# Side-chain swaps at the interface of a minibinder and a DUF1330 protein

The site on this target, a DUF1330 domain-containing protein from Roseiarcaceae bacterium H3SJ34-1, poses a problem of mixed chemistry. A helix places small alanines among acidic and basic side chains, while the neighboring strands offer nonpolar groups and polar backbone. A binder has to cover the nonpolar patches while accommodating charges of both signs.

Target sequence: MVAYLFMERLELWDASFRDEYRALAARTTALHGGKYISVSRNHILLEGAGVPDVLSLVEFPTLGAAQEWYRSAEYQKAVKIRNTGSRDRLLLFEASAPAYAIAAGAT

Starting minibinder, 87 residues: MSLREKMAEKIERLIELLEEGKISGSMAIIYLFEYIYIFNKRYKAKGEPILSEEEDDELFKLVMAYAQKYENPGGTATDEEIEALFQ

A model of the two together, with the target as the first chain:
């Protein structure tokens, strides 16, 4: 069952980490089979409070692969870099592929 | 040729490899982020401004649109083609 990483940048006080973090995060997600689905800075708040600076959605082949990615030494190096400039929220959840994608023969 | 023009050439080559099915959409995004990291360091070293947030967002939207349009497994680019992206 595929898993999704949902990431929100809740606070940003120093953006200088971004380029290095993003390069390391992209490389490490790929090593664990992750695929970027979306990254947004121009999201619209419809209800609630707290507009994150950045949203991202990444798909992993399994929840276990996503957890191994998060715990990996390589990604944890990137976390230390990110924490110098932002406070983020990262959530993992399992979800099946959308029904229209399953009809194309995905298992 | 300016650093901005060099970066544009690399982005064009990246998109060509994606259109040809030689790299996947995920690899195109990885290479884009590595380019931005490399080129922003080069801009700083020359005393030039780094990419603005608008320029960064525009590059991401461009490459993501091509990655979505030309979705493919990739993996057929030669080592020489990949190495050329980072020169």

All structures and outcomes here are computed rather than measured, and real binding may differ. Each trial applies its swaps to the working design, the best one so far, and is compared with it.

## The charged rim

Trial 1 combines E53→V and D56→H, and predicted binding falls sharply. In the binder's third helix, D56 forms salt bridges with target R18 and R22, despite lying near target D19, and binder E53 grazes target R18 and R41. The variant has no reliable bound arrangement. Removing two carboxylates from an arginine-rich region is a plausible cause, though their effects cannot be separated.

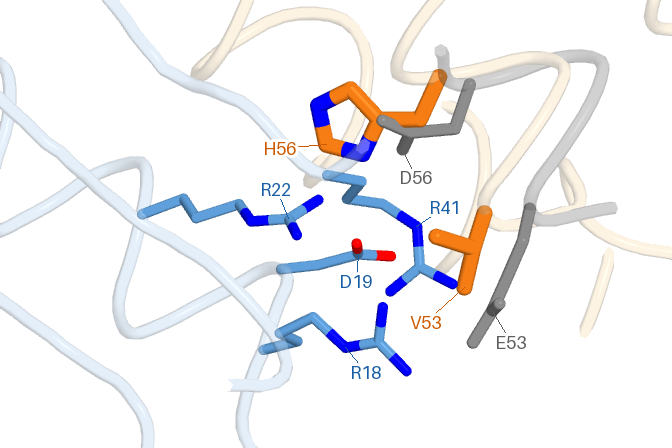
Binder swaps D56→H and E53→V near target R18, D19, R22 and R41, with old side chains in gray, new ones in orange and target residues in blue. The close-ups each come from a single predicted structure, whose polar contacts are dashed; the discussion ignores those that don't recur across predictions.

After E34→R, D57→S and F60→L in trial 2, the binder is expected to bind far more loosely. Binder E34, in the second helix, pairs with target R27; in the third, D57 pairs with target R41 and F60 rests on target V39. The variant cannot be placed with confidence. Charge reversal, a lost salt bridge and a smaller nonpolar group could each contribute.

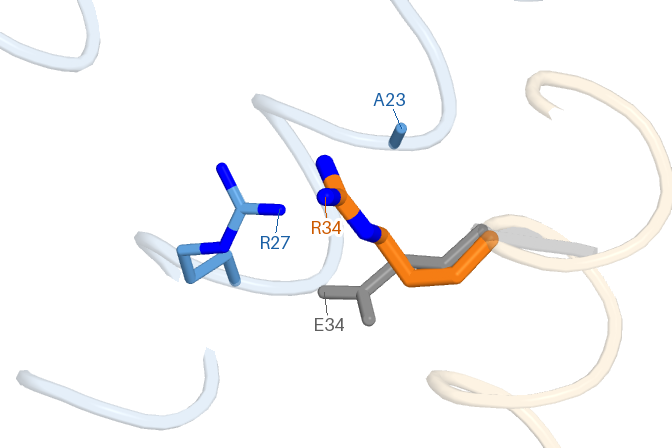
Binder swap E34→R near target A23 and R27, with the variant overlaid on the earlier design's pose.

In trial 3, I30→K, Y37→K and D57→H push predicted binding steeply downward. Binder I30 covers target A26 and A30, Y37 lies across target D19, E20 and A23, and D57 pairs with target R41. No dependable complex emerges with the swaps. A lysine facing the alanine patch may be costly, as may the missing carboxylate.

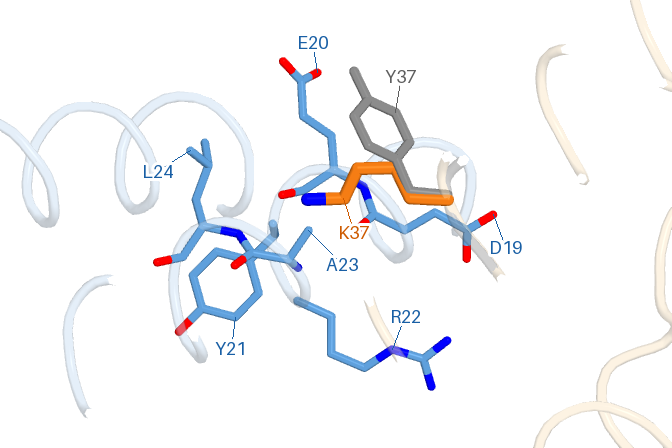
Binder swap Y37→K beside target D19 through L24, with the variant overlaid on the earlier design's pose.

For Y37→E in trial 4, the predicted effect is, in a word, neutral. The glutamate keeps the tyrosine's contacts with target D19, E20 and A23, although it brings a like charge near E20. The aromatic ring therefore seems dispensable. The starting sequence remains the working design.

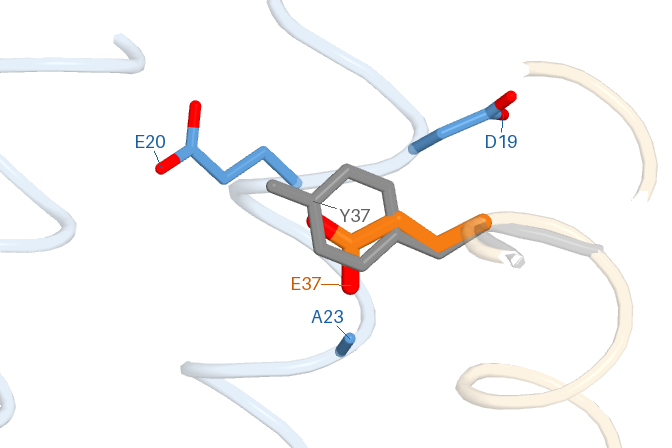
Binder swap Y37→E beside target D19, E20 and A23.

## The strand and the adjoining helix face

In the L32→F, M64→L variant of trial 5, the binder's modelled hold on the target is stronger. Binder M64 only brushes target Y36 and I37, whereas L64 settles against Y36. Binder position 32 has no lasting target contact in either form. Elsewhere, binder I36 gains contact with target D19, E53 with target R41, and Q68 hydrogen bonds to the backbone of target I37. The less flexible leucine may seat the third helix better, but neither swap is isolated. Both are carried forward.

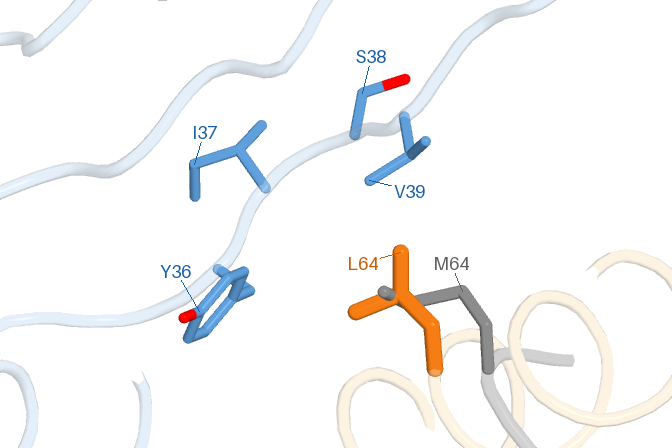
Binder swap M64→L beside target Y36, I37, S38 and V39.

Trial 6 pairs F33→V with E53→Y, and predicted binding drops greatly. Binder F33 spans target R22, A26 and Y36, linking helix and strand, while E53 forms a salt bridge with target R41. The variant's placement is uncertain. Valine is probably too short to replace the ring, and tyrosine lacks the charge for an ion pair, so either could be responsible.

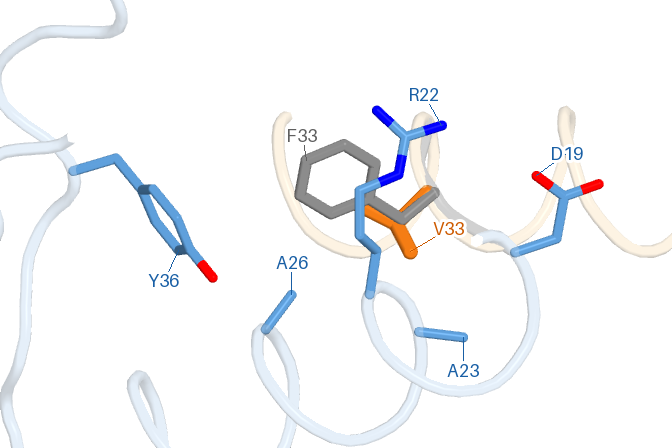
Binder swap F33→V among target D19, R22, A23, A26 and Y36, with the variant overlaid on the earlier design's pose.

After Q68→E in trial 7, the binder is predicted to bind much more weakly. The glutamine's hydrogen bond to the backbone of target I37 disappears, and glutamate finds no stable contact. The side chains are similar in size, but glutamate is charged and cannot donate a hydrogen bond. An unpaired negative charge near backbone carbonyls may cost more than the lost bond itself.

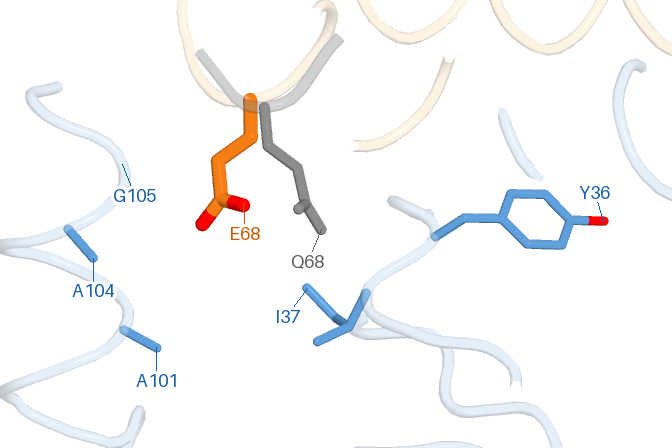
Binder swap Q68→E with target Y36, I37, A101, A104 and G105.

In trial 8, I30→Q, I36→H and Y37→G move computed binding downward. Binder Q30 keeps contact with target A26 and R27 but loses target A30. Binder H36 and G37 only skim target D19, giving up the packing of their predecessors. New contacts from binder S26, F60 and K61, to target G34, Y36 and V39 respectively, do not compensate. Glycine may also destabilize the second helix. The working design stays that of trial 5.

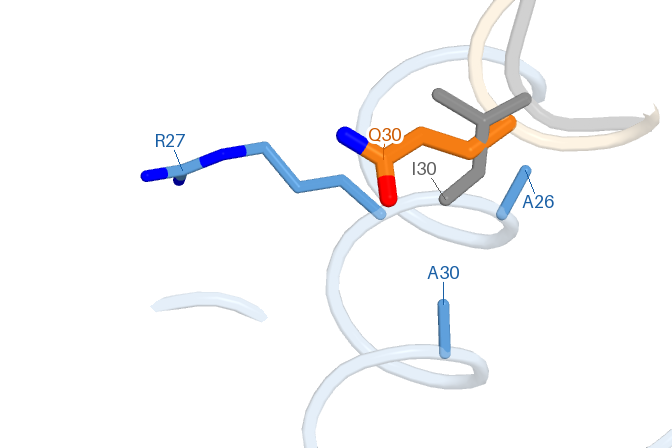
Binder swap I30→Q facing target A26, R27 and A30.

For Y35→A, F39→L and Q68→H in trial 9, the one-word prediction is better. Binder H68 hydrogen bonds to the backbone of target Y36 instead of I37, and lies against I37. Binder positions 35 and 39 make no sustained target contact before or after. Meanwhile, binder I30 loses contact with target A30, F33 with target Y36, and I36 with target D19. Histidine may suit the strand by combining bonding with packing, but the other swaps could act through the binder's fold. All three enter the working design.

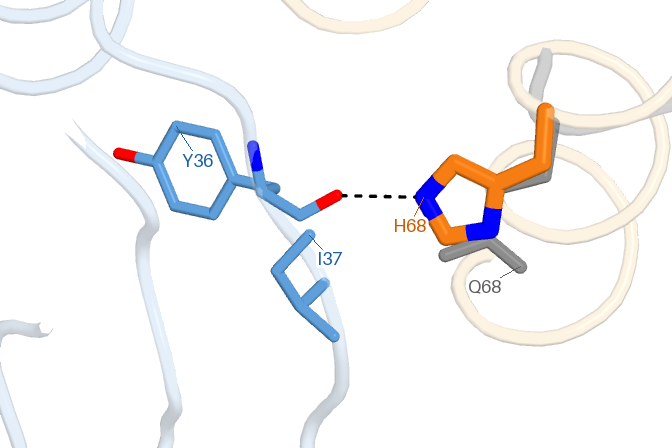
Binder swap Q68→H beside target Y36 and I37.

In the F33→W, F60→I variant of trial 10, the predicted hold is far weaker. Binder F33 sits against target R22 and A26, and F60 against target V39; with the swaps, no trustworthy bound structure results. Tryptophan may be too bulky for the helix face, or branched isoleucine a poor substitute for a flat ring.

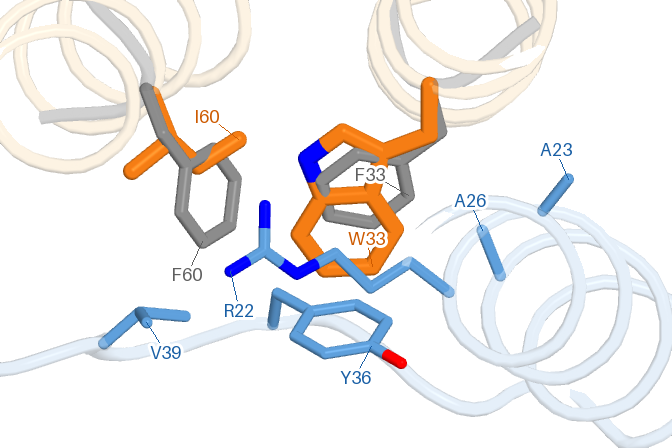
Binder swaps F33→W and F60→I with target R22, A23, A26, Y36 and V39.

## The alanine patch and its surroundings

Trial 11 makes the single swap I30→A, and predicted binding rises. The alanine still touches target A26 and R27. Binder S26 and M27 now reach target A30, and S26 hydrogen bonds to the backbone of target G34. The smaller side chain apparently lets this end of the second helix approach more closely. The gain comes despite lost salt bridges from binder E34 to target R27 and binder E53 to target R9, and lost packing of E53 on target R41. The swap is kept.

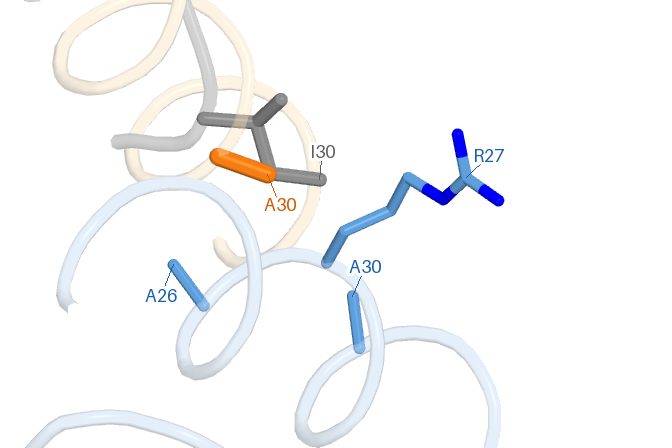
Binder swap I30→A facing target A26, R27 and A30.

After A30→I and L64→I in trial 12, much looser binding is expected. With isoleucine back at binder position 30, the salt bridges to target R27 and R9 return and the new contacts of binder S26 and M27 vanish. Binder I64 keeps target Y36 and adds S38. The loss exceeds the preceding gain, suggesting that I64 carries its own cost, perhaps because a beta-branched side chain suits the helix less well.

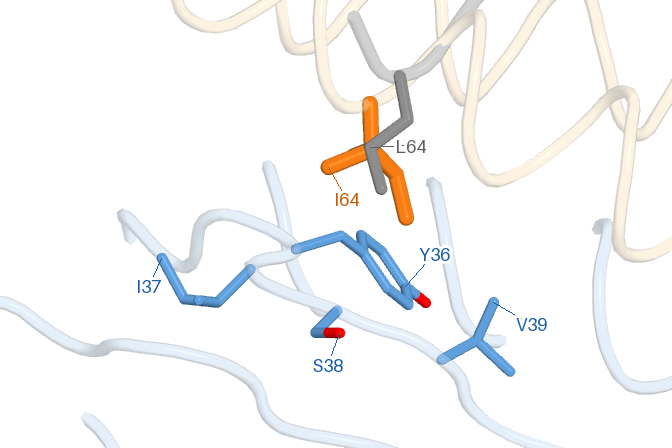
Binder swap L64→I beside target Y36, I37, S38 and V39.

In trial 13, L64→M and H68→Q leave predicted binding about where it is. Both restore starting residues: M64 now rests on target Y36 as leucine does, and Q68 bonds to the backbone of target I37. Either pair seems adequate in this background, which cautions against crediting the earlier gains to these positions alone. The working design retains L64 and H68.

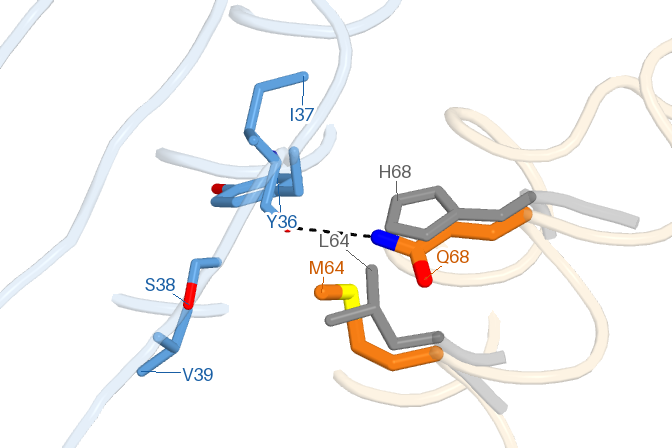
Binder swaps L64→M and H68→Q along target Y36 through V39.

For I29→V and E34→V in trial 14, the prediction is, in short, much worse. Binder V29 still contacts target Y36, and binder position 34 only grazes target A23 before and after. The contacts do not explain the loss.

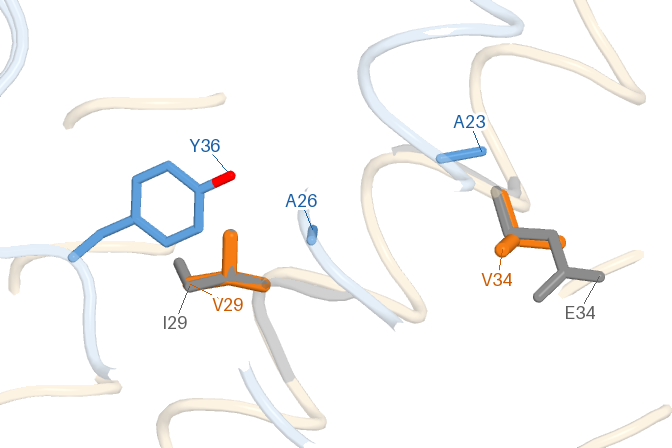
Binder swaps I29→V and E34→V with target A23, A26 and Y36.

In the A30→T, H68→M variant of trial 15, the computed hold is essentially unchanged. Binder T30 keeps the alanine's contacts and adds a hydrogen bond to the backbone of target A26, while M68 loses the strand hydrogen bond and scarcely reaches target Y36 and I37. Binder E34 regains its salt bridge to target R27, and M27 leaves target A30. Gains and losses may cancel, and neither swap is kept.

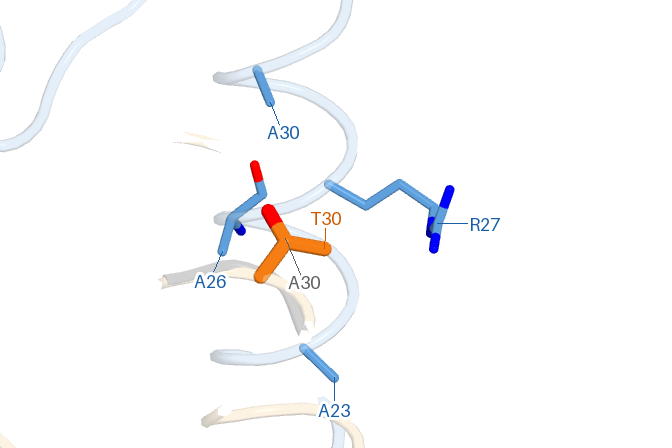
Binder swap A30→T facing target A23, A26, R27 and A30.

Trial 16 introduces M27→F and Y37→L, and predicted binding stays about level. Binder F27 keeps contact with target A30 and extends to L31, while L37 meets target D19 and E20 as tyrosine does. Both positions appear tolerant, though offsetting effects are possible. The working design is unchanged.

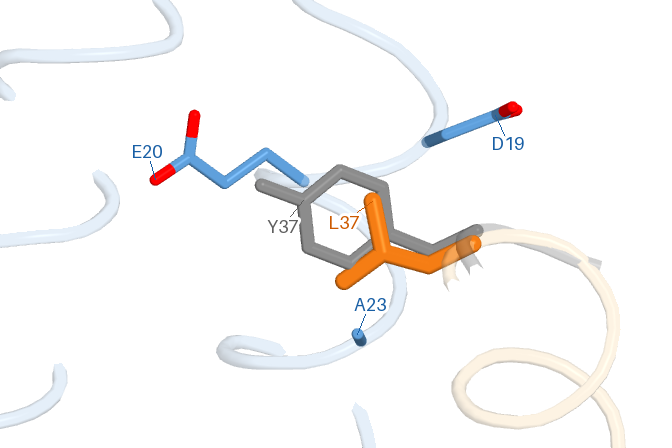
Binder swap Y37→L beside target D19, E20 and A23.

## The whole interface

The best design is that of trial 11. It carries I30→A, L32→F, Y35→A, F39→L, M64→L and Q68→H, has a confidently modelled interface, and is predicted to bind far better than the start.

Final sequence: MSLREKMAEKIERLIELLEEGKISGSMAIAYFFEAIYILNKRYKAKGEPILSEEEDDELFKLVLAYAHKYENPGGTATDEEIEALFQ

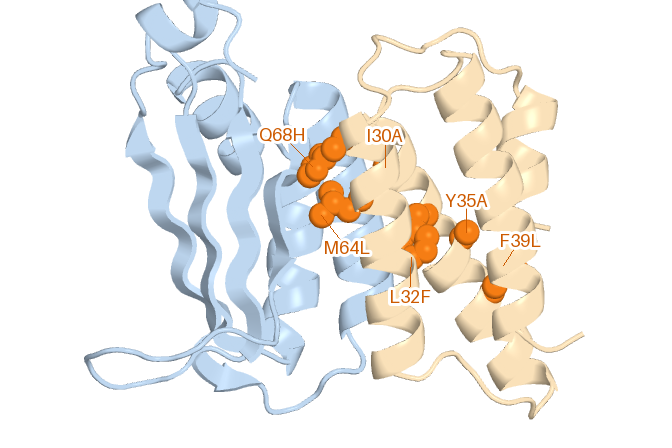
The final complex, with the target in pale blue, the binder in pale orange and side chains that differ from the start as orange spheres.

The predictions favor a small residue at binder position 30, opposite target A26 and R27, with alanine letting binder S26 and M27 both reach the target. They also favor keeping the nonpolar contacts of binder F33 on the target helix, I29 on target Y36 and F60 on target V39, although these residues are only replaced alongside other swaps. Along the strand, they favor leucine or methionine at binder position 64 and an uncharged residue at 68, where histidine or glutamine can bond to the target backbone.

At the rim, the favored design keeps binder D56 and D57 opposite target R22 and R41, and binder N40 bonded to target D19. Binder position 37 accepts tyrosine, glutamate or leucine. The predictions argue most directly against glutamate at binder position 68 and the bulk of isoleucine at 30. With less certainty, they disfavor isoleucine at 64, resizing the phenylalanines at 33 and 60, and removing the acids that face the target's arginines.